# Designing a minibinder for a putative 3-methyladenine DNA glycosylase

The target is a putative bacterial 3-methyladenine DNA glycosylase.

Target sequence: MNHLFFRQDTVELARKLLGCLLIHRTPDGVAGGMIVETEAYVGAIDKACHAYRNRSERTEIMYHDGGYAYVYFIYGMHYCFNVVTGPEGEGNAVLIRALEPVIGLDLMRKRRRMNQLRNLCSGPGKVCQALDITKNEYGLDLCNADSPLRLIQYRYIPDAKIGASPRINVAYAGEAAAWPWRFYVKDNPYVSIIGS

Starting binder: RSLEDRIIFLDDDGDIDPELKSLFATVHFLVDPSQRADFAAAIRKYMTPDGVLTRKSFREFYDKYKKTFGLEQSMADEEQRLR

This is the structural model for those sequences.
């Protein structure tokens, strides 16, 4: 996938990223999983988006061309990994909320201190812990062939297998809280919340 | 720019095989960066002069070189896709 792919509409990309492999090479080894749950964030109109009327050192990468990593830390909890989307100058991203584990399962079990496959990557913080995604990955070019963190086409998910719902924990966002901008693979046990 | 974007992946019927492309891209990513030039040279022997790689040819390559490129552990669950 190249930068042109990530310039597409953010909501469409949140659907299209389902079935892609997110994979990270670290000194400890390689871990990766198939994306099964995403959320779309559009900075121009969306009160839930970090870039909503806010361009700062934290959100600066969101205004770069599509295809960069946006990683942030939720104080006292965990990291969240996002893919920057849309053309340069727009503050848009797709949050990767859950993976089906595929590669590096023993490494993920070690990092997560968890043996149960279903519990390795079934939440945005779990994704980052399992794949060892931290602030060190902020700003990586996911389209660079030499990047240690990449998105790879893996499985095609037909539209009939894609569920949509309101996003998780965005009640503060007013009318945006109701928008069906959370997408997930139907009947997949690795999805983090109901509607699997 | 990436190696998989320079290769034509075909199934046994001669049709474009996106699943083989994704599997190849995964294998290529798993190769240690220091070995990627050697990987590219080795895979070239399994391609046609026109840059075509078939599922059969890639399976043969993988079976011969999986130890050389350290792929066995990381590909343990994905090897079925080659079969």
């Amino acid at each position: 996938m190249n930068h042109l792919f990530f310039r597409q509409d953010t909501v469409e990309l949140a659907r299209k990223l389902l079935g892609c492999l997110l994979i990270h090479r670290t000194p400890d080894g390689v871990a990766g999983g198939m994306i099964v749950e995403t959320e779309a964030y559009v900075g121009a109109i969306d009160k839930a988006c970090h870039a909503y009327r806010n361009r700062s050192e934290r959100t600066e990468i969101m205004y770069h061309d599509g295809g960069y990593a946006y990683v942030y830390f939720i104080y006292g909890m965990h990291y969240c990994f996002n893919v920057v989307t849309g053309p340069e100058g727009e503050g848009n991203a797709v949050l990767i909320r859950a993976l089906e584990p595929v590669i590096g399962l023993d490494l993920m079990r070690k990092r997560r201190r968890m043996n149960q496959l279903r519990n390795l990557c079934s939440g945005p913080g779990k994704v980052c812990q399992a794949l060892d995604i931290t602030k060190n990955e902020y700003g990586l070019d996911l389209c660079n062939a030499d990047s240690p963190l990449r998105l790879i086409q893996y499985r095609y998910i037909p539209d009939a297998k894609i569920g949509a719902s309101p996003r998780i924990n965005v009640a503060y966002a007013g009318e945006a809280a109701a928008w069906p901008w959370r997408f997930y693979v139907k009947d997949n046990p690795y999805v983090s919340i109901i509607g699997s | 720019r990436s190696l998989e974007d320079r290769i034509i992946f075909l199934d046994d019927d001669g049709d474009i095989d996106p699943e083989l492309k994704s599997l190849f891209a995964t294998v290529h990513f798993l190769v240690d960066p220091s070995q990627r030039a050697d990987f590219a040279a080795a895979i070239r022997k399994y391609m046609t002069p026109d840059g075509v790689l078939t599922r059969k040819s890639f399976r043969e390559f993988y079976d011969k070189y999986k130890k050389t490129f350290g792929l066995e552990q990381s590909m343990a669950d994905e090897e079925q896709r080659l079969r």

All structures and outcomes here are computed predictions, not experimental measurements.

## Candidate 1

Problem: How does the starting binder, our first parent, respond to E19→Q/F29→H/D77→S?

Solution: The candidate underperforms in silico, and its position on the target is uncertain. In the parent, helix 1 sets F29 against target I23, H24, R25, V30, P148 and R150, with a backbone hydrogen bond to R25. Histidine is smaller and more polar, so it may suit this partly hydrophobic patch less well. Binder E19 and D77 only graze the target, though their changes could also contribute.

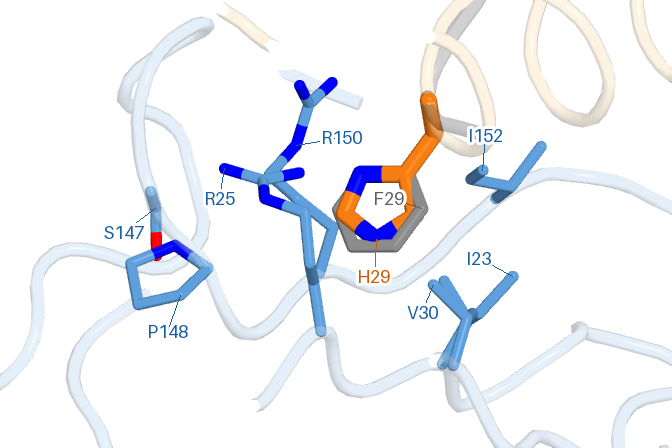
F29→H is overlaid on the parent's pose near target I23, R25, V30 and P148, with the old side chain gray, the new one orange and target residues blue. The close-ups each come from a single predicted structure, whose polar contacts are dashed; the text follows the consensus of the predictions, so the two can differ.

## Candidate 2

Problem: What follows from A25→G/P33→A/S74→P?

Solution: Predicted binding is weaker, with no reliable pose. The parent's A25, in helix 1, rests on target I152, and its P33, in helix 2, rests on target R25. Both replacements remove nonpolar surface, and glycine may loosen the helix. Proline also constrains the loop where binder S74 brushes target I103.

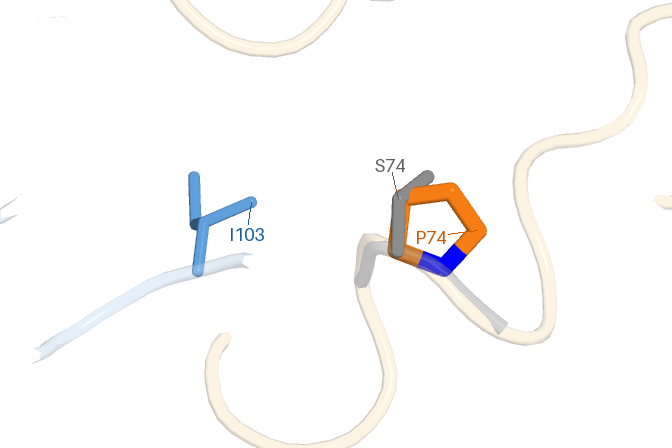
S74→P is overlaid on the parent's pose beside target I103.

## Candidate 3

Problem: How does the binder fare with E60→R/D63→E in helix 3 and S74→K in a loop?

Solution: It comes out behind in the prediction and cannot be placed with confidence. The parent's E60 and D63 have no lasting target contact, and S74 only skims target I103, so the contacts do not explain the result.

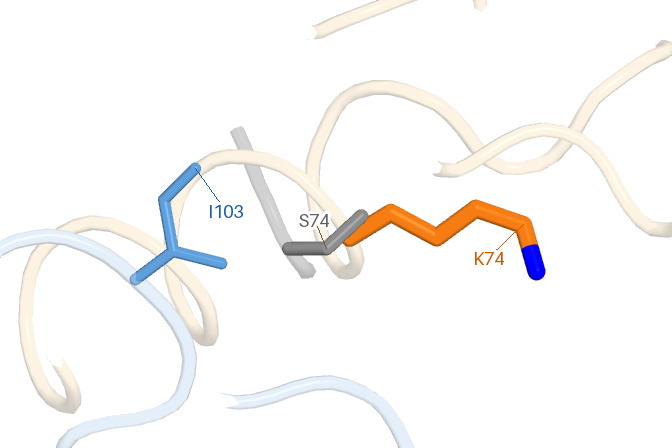
S74→K is overlaid on the parent's pose next to target I103.

## Candidate 4

Problem: What is the effect of L30→N in helix 1 with R36→K in helix 2?

Solution: The pair underperforms in silico, leaving the pose unresolved. Binder L30 lies against target V30 in the parent, a hydrophobic pairing that polar asparagine would probably weaken. Binder R36 sits near the similarly charged target R25, and lysine, also positive, would not be expected to relieve that repulsion.

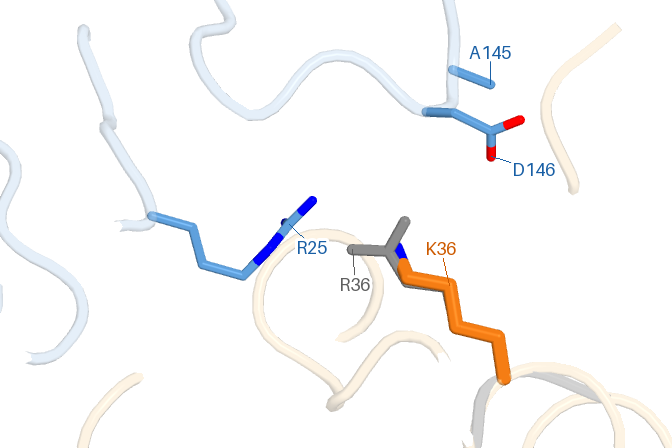
R36→K is overlaid on the parent's pose near target R25, A145 and D146.

## Candidate 5

Problem: Where does E19→R/F29→Y/E78→Q leave the design?

Solution: Predicted binding weakens, and the pose is doubtful. Tyrosine keeps the ring of binder F29 but adds a hydroxyl, which the patch around target I23 may not accommodate. In helix 4, the parent's E78 touches target V102 and I103 and hydrogen-bonds to Y154, a bond glutamine could alter. Binder position 19, at the edge of target Y154, also reverses charge, so the cause remains open.

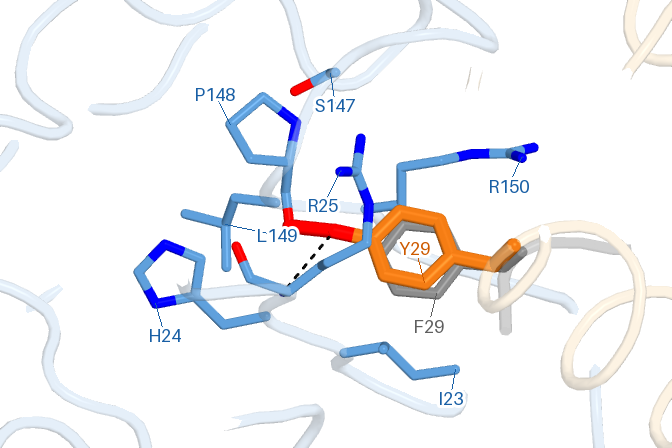
F29→Y is shown with target I23, H24, R25, P148 and R150.

## Candidate 6

Problem: What happens with A25→P in helix 1 and R81→E in helix 4?

Solution: This candidate falls behind in the prediction, without a dependable pose. Proline lacks the backbone NH that a helix uses for hydrogen bonding and may distort the stretch facing target I152. Glutamate shortens the binder side chain that leans on target Y154 and reverses its charge.

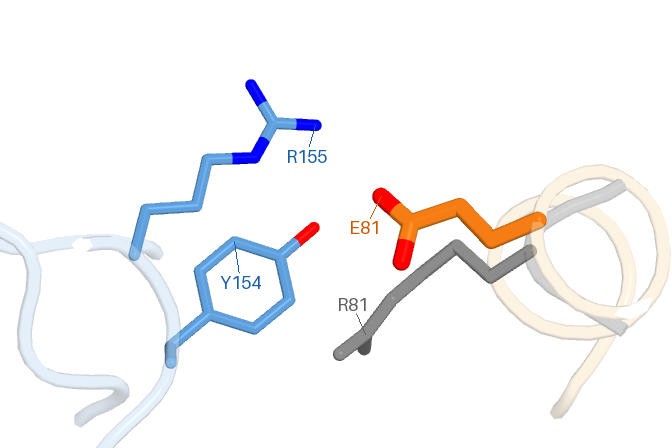
R81→E is overlaid on the parent's pose beside target Y154 and R155.

## Candidate 7

Problem: How does helix 1 respond to S22→Y/F29→E?

Solution: The design underperforms in silico, and no trustworthy pose emerges. Target R25 and R150 might attract glutamate, but the parent's F29 also covers target I23, V30 and P148, where burying a charge is probably costly. Tyrosine adds bulk where binder S22 lightly meets target I152, Q153 and Y154.

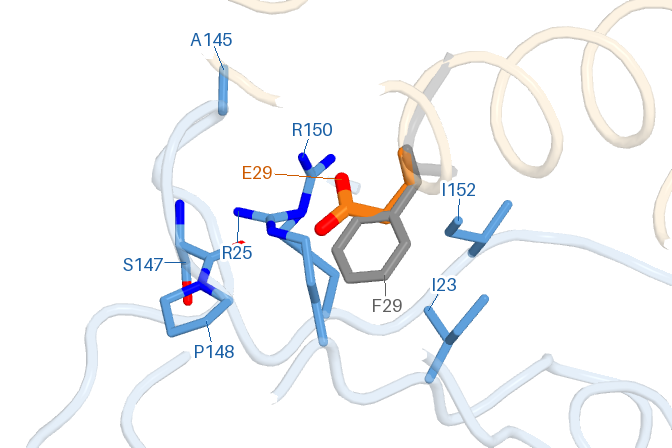
F29→E is overlaid on the parent's pose among target I23, R25, P148 and R150.

## Candidate 8

Problem: What do the adjacent changes F29→G/L30→E do?

Solution: Predicted binding is weaker, and the binder's placement is unclear. Glycine removes the ring that spans the patch around target I23, while glutamate puts a charge where leucine met target V30. Losing both hydrophobic side chains plausibly costs helix 1 much of its grip.

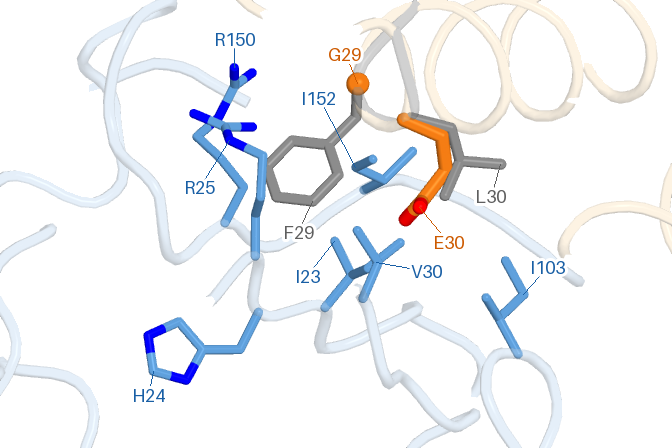
F29→G/L30→E is overlaid on the parent's pose near target I23, H24, R25 and V30.

## Candidate 9

Problem: What comes of T26→I in helix 1 and D32→P in a loop?

Solution: The candidate outperforms the parent in silico by a wide margin. Binder T26 only grazes target L21, I103 and I152, whereas I26 packs against L21, I103 and Y154. Isoleucine keeps threonine's branched shape but is larger and has no hydroxyl, which should suit this hydrophobic surface.

Binder position 32 has no stable target contact before or after, though proline may stiffen the loop and share the credit. The gain comes despite losing binder E4's salt bridge to target R150 and binder R81's packing on target Y154. Both changes carry forward into the new parent.

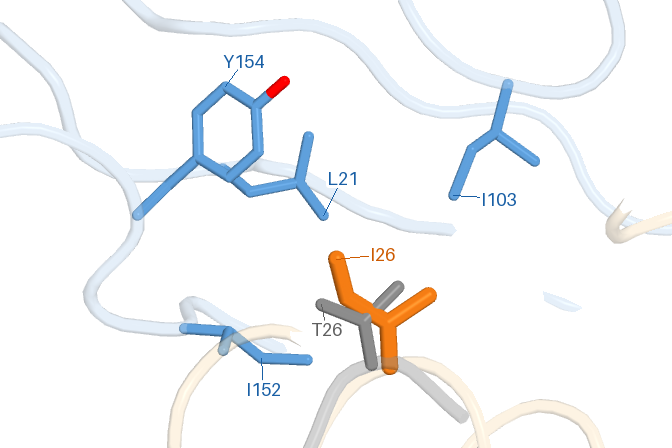
T26→I is shown with target L21, I103, I152 and Y154.

## Candidate 10

Problem: How does this parent respond to F29→V in helix 1 and M75→L in helix 4?

Solution: Predicted binding is much weaker. Valine keeps the backbone hydrogen bond to target R25 and the packing on I23 and R150, but loses the packing on H24, R25, V30 and P148. It seems too small for the site.

Binder position 75 stays clear of the target. Binder E4 regains its salt bridge, but E78 leaves target V102 and R81 approaches the positive target R155.

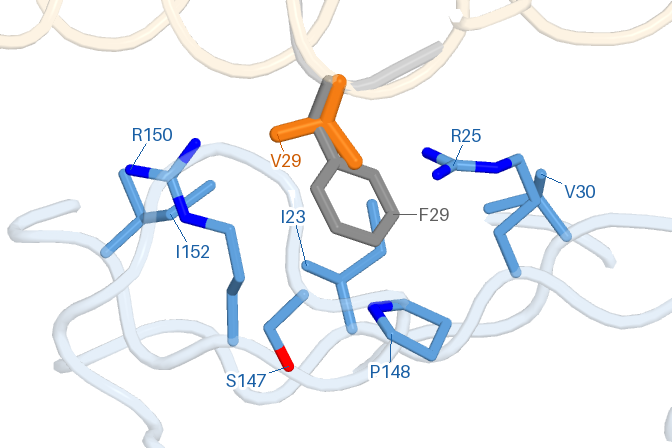
F29→V is shown among target I23, R25, V30, P148 and R150.

## Candidate 11

Problem: How does F29→L/S74→M compare with the parent?

Solution: It comes out behind in the prediction. Leucine holds on to target I23, R25 and P148, including the backbone bond, but gives up H24, V30 and R150. This suggests that hydrophobicity alone cannot replace phenylalanine's broad, flat ring. Binder M74 makes no lasting contact.

Elsewhere, binder I26 loses target Y154 and binder E78 loses target V102. New contacts from binder E4 to target A145 and R150, and from L30's backbone to target R25, do not compensate.

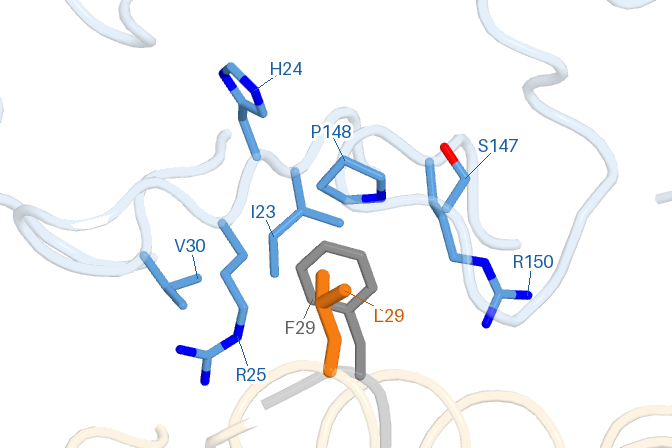
F29→L is shown with target I23, H24, R25, V30, P148 and R150.

## Candidate 12

Problem: What results from F29→L/P33→K/R81→E?

Solution: The design underperforms badly in silico, with no credible pose. Besides losing the ring at position 29, it swaps the proline resting on target R25 for a lysine that could repel it. Binder R81 has only slight contact with target Y154 in this parent. Since L29 keeps a pose in candidate 11, the other changes probably add to the loss.

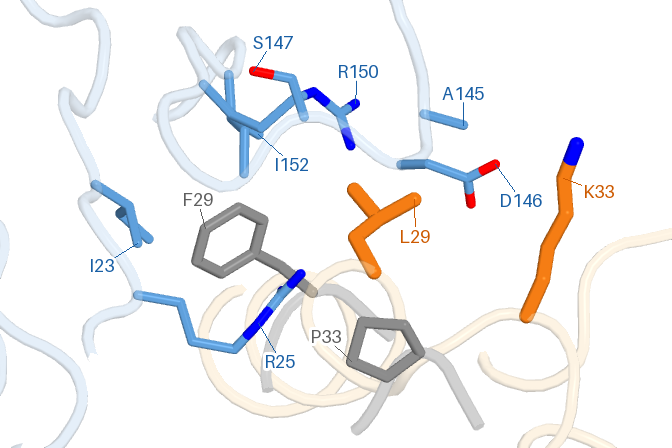
F29→L/P33→K is shown near target I23, R25, D146 and R150.

## Candidate 13

Problem: What does the prediction make of A25→V/P33→E?

Solution: Predicted binding is weaker. Binder V25 still meets target I152, and E33 trades proline's packing for a salt bridge with target R25. The E4 bridge to target R150 also returns. However, binder S22 loses its hydrogen bond to the backbone of target Q153, and binder R81 nears the like charge of target R155. Valine's bulk may shift helix 1, or proline may shape helix 2 better than glutamate does.

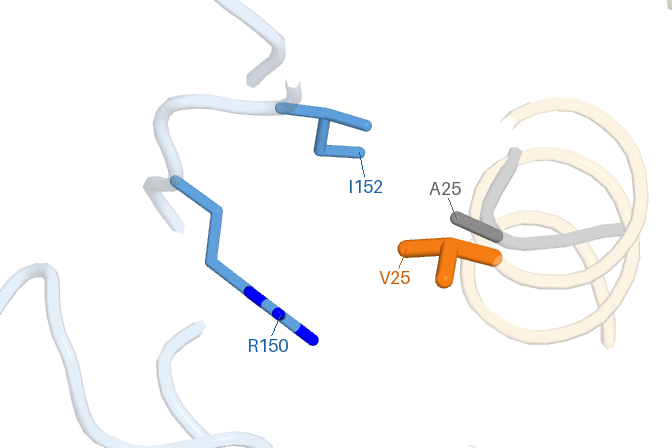
A25→V is shown beside target R150 and I152.

## Candidate 14

Problem: How does the binder fare with I26→K/E78→W?

Solution: It lands far behind in the prediction, and its pose is unreliable. Lysine brings a charge to the hydrophobic spot where binder I26 meets target L21, I103 and Y154, which is likely costly. Tryptophan may also be too bulky where binder E78 lies against target V102 and I103.

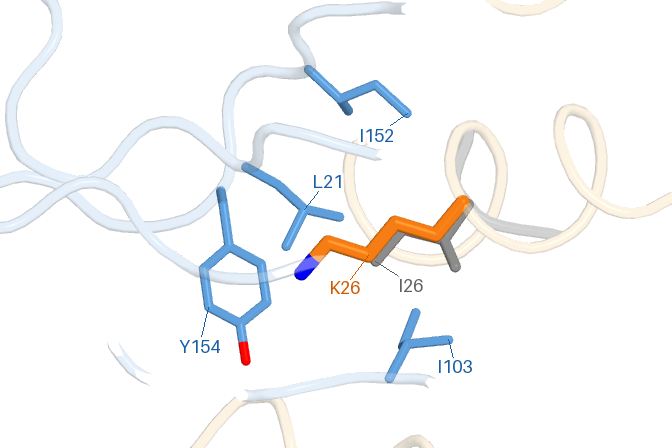
I26→K is overlaid on the parent's pose among target L21, I103, I152 and Y154.

## Candidate 15

Problem: What is the effect of L10→K/H28→Y/S34→D, in strand 1, helix 1 and helix 2 respectively?

Solution: Predicted binding is much stronger. Binder H28 has no stable target contact, but Y28 packs against target A145 and hydrogen-bonds to D146. Tyrosine's longer reach and hydroxyl appear to suit this target loop. Binder positions 10 and 34 stay off the interface, so Y28 is the likeliest contributor, although it is not tested alone.

Binder I26 also gains target I152, L30 adds a backbone bond to target R25, and E4 bridges to target R150, while E78 loses target V102. All three changes pass into the new parent.

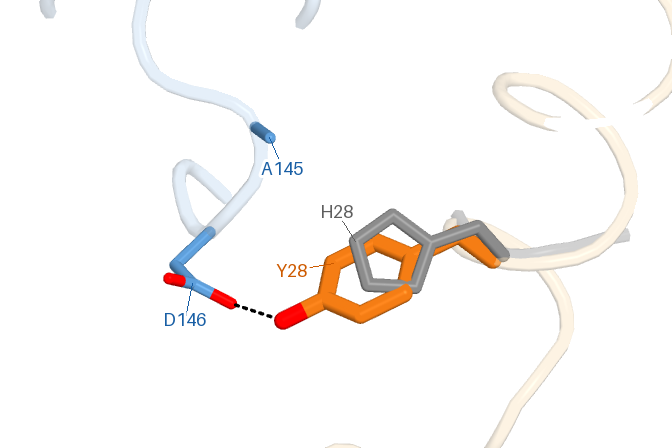
H28→Y is shown with target A145 and D146.

## Candidate 16

Problem: What do the loop changes E4→K/V31→R do?

Solution: The candidate underperforms heavily in silico and has no well-defined pose. Lysine replaces the glutamate that pairs with target R150, and arginine appears where binder V31 brushes target R25. Each puts a positive charge near a target arginine, so repulsion is a plausible cause.

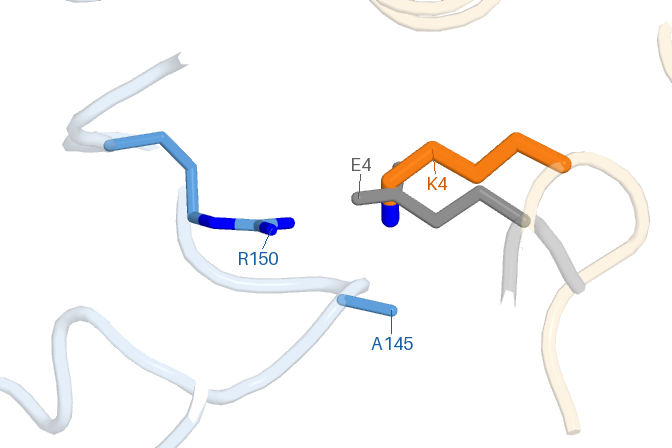
E4→K is shown near target A145 and R150.

## What this target wants from a binder

The best design is candidate 15, which carries L10→K/T26→I/H28→Y/D32→P/S34→D. It comes out far ahead of the starting binder in the prediction, with a confidently modelled interface.

Final binder: RSLEDRIIFKDDDGDIDPELKSLFAIVYFLVPPDQRADFAAAIRKYMTPDGVLTRKSFREFYDKYKKTFGLEQSMADEEQRLR

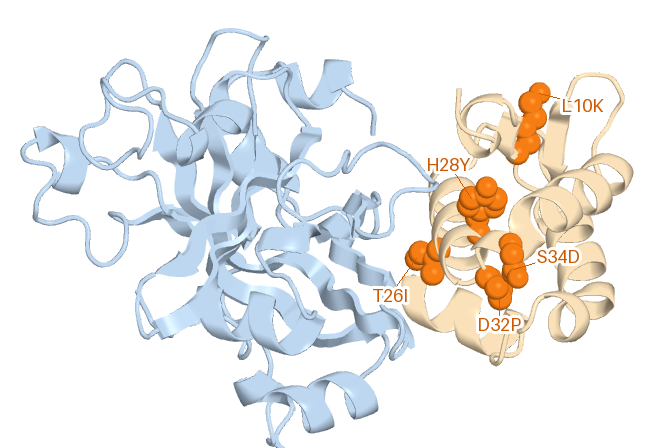
The final complex shows the target in pale blue and the binder in pale orange, with side chains that differ from the start as orange spheres.

The predictions favor an interface built on binder helix 1. Position 29 prefers phenylalanine across the patch around target I23, V30 and P148, and every candidate that replaces it falls behind, though always with other changes present. Position 26 favors a branched hydrophobic side chain against target L21, I152 and Y154, and position 28 a tyrosine reaching target A145 and D146. Small residues suit positions 22 and 25, with serine bonding to the backbone of target Q153 and alanine resting on I152. Binder L30 supplies a hydrophobic partner for target V30.

Around this core, binder P33 rests on target R25, E4 pairs with target R150, and R36 pairs with target D146 despite lying near R25. In helix 4, R81 packs on target I103 and makes backbone hydrogen bonds with Y154 and R155, while L82 lies against Y154.

The predictions argue against charged or polar replacements at binder positions 26, 29 and 30, glycine or proline at 25, and new positive charges near target R25 and R150. Extra salt bridges do not rescue the candidates that lose packing, so the modelled preference is to secure the hydrophobic fit first and add polar contacts around it.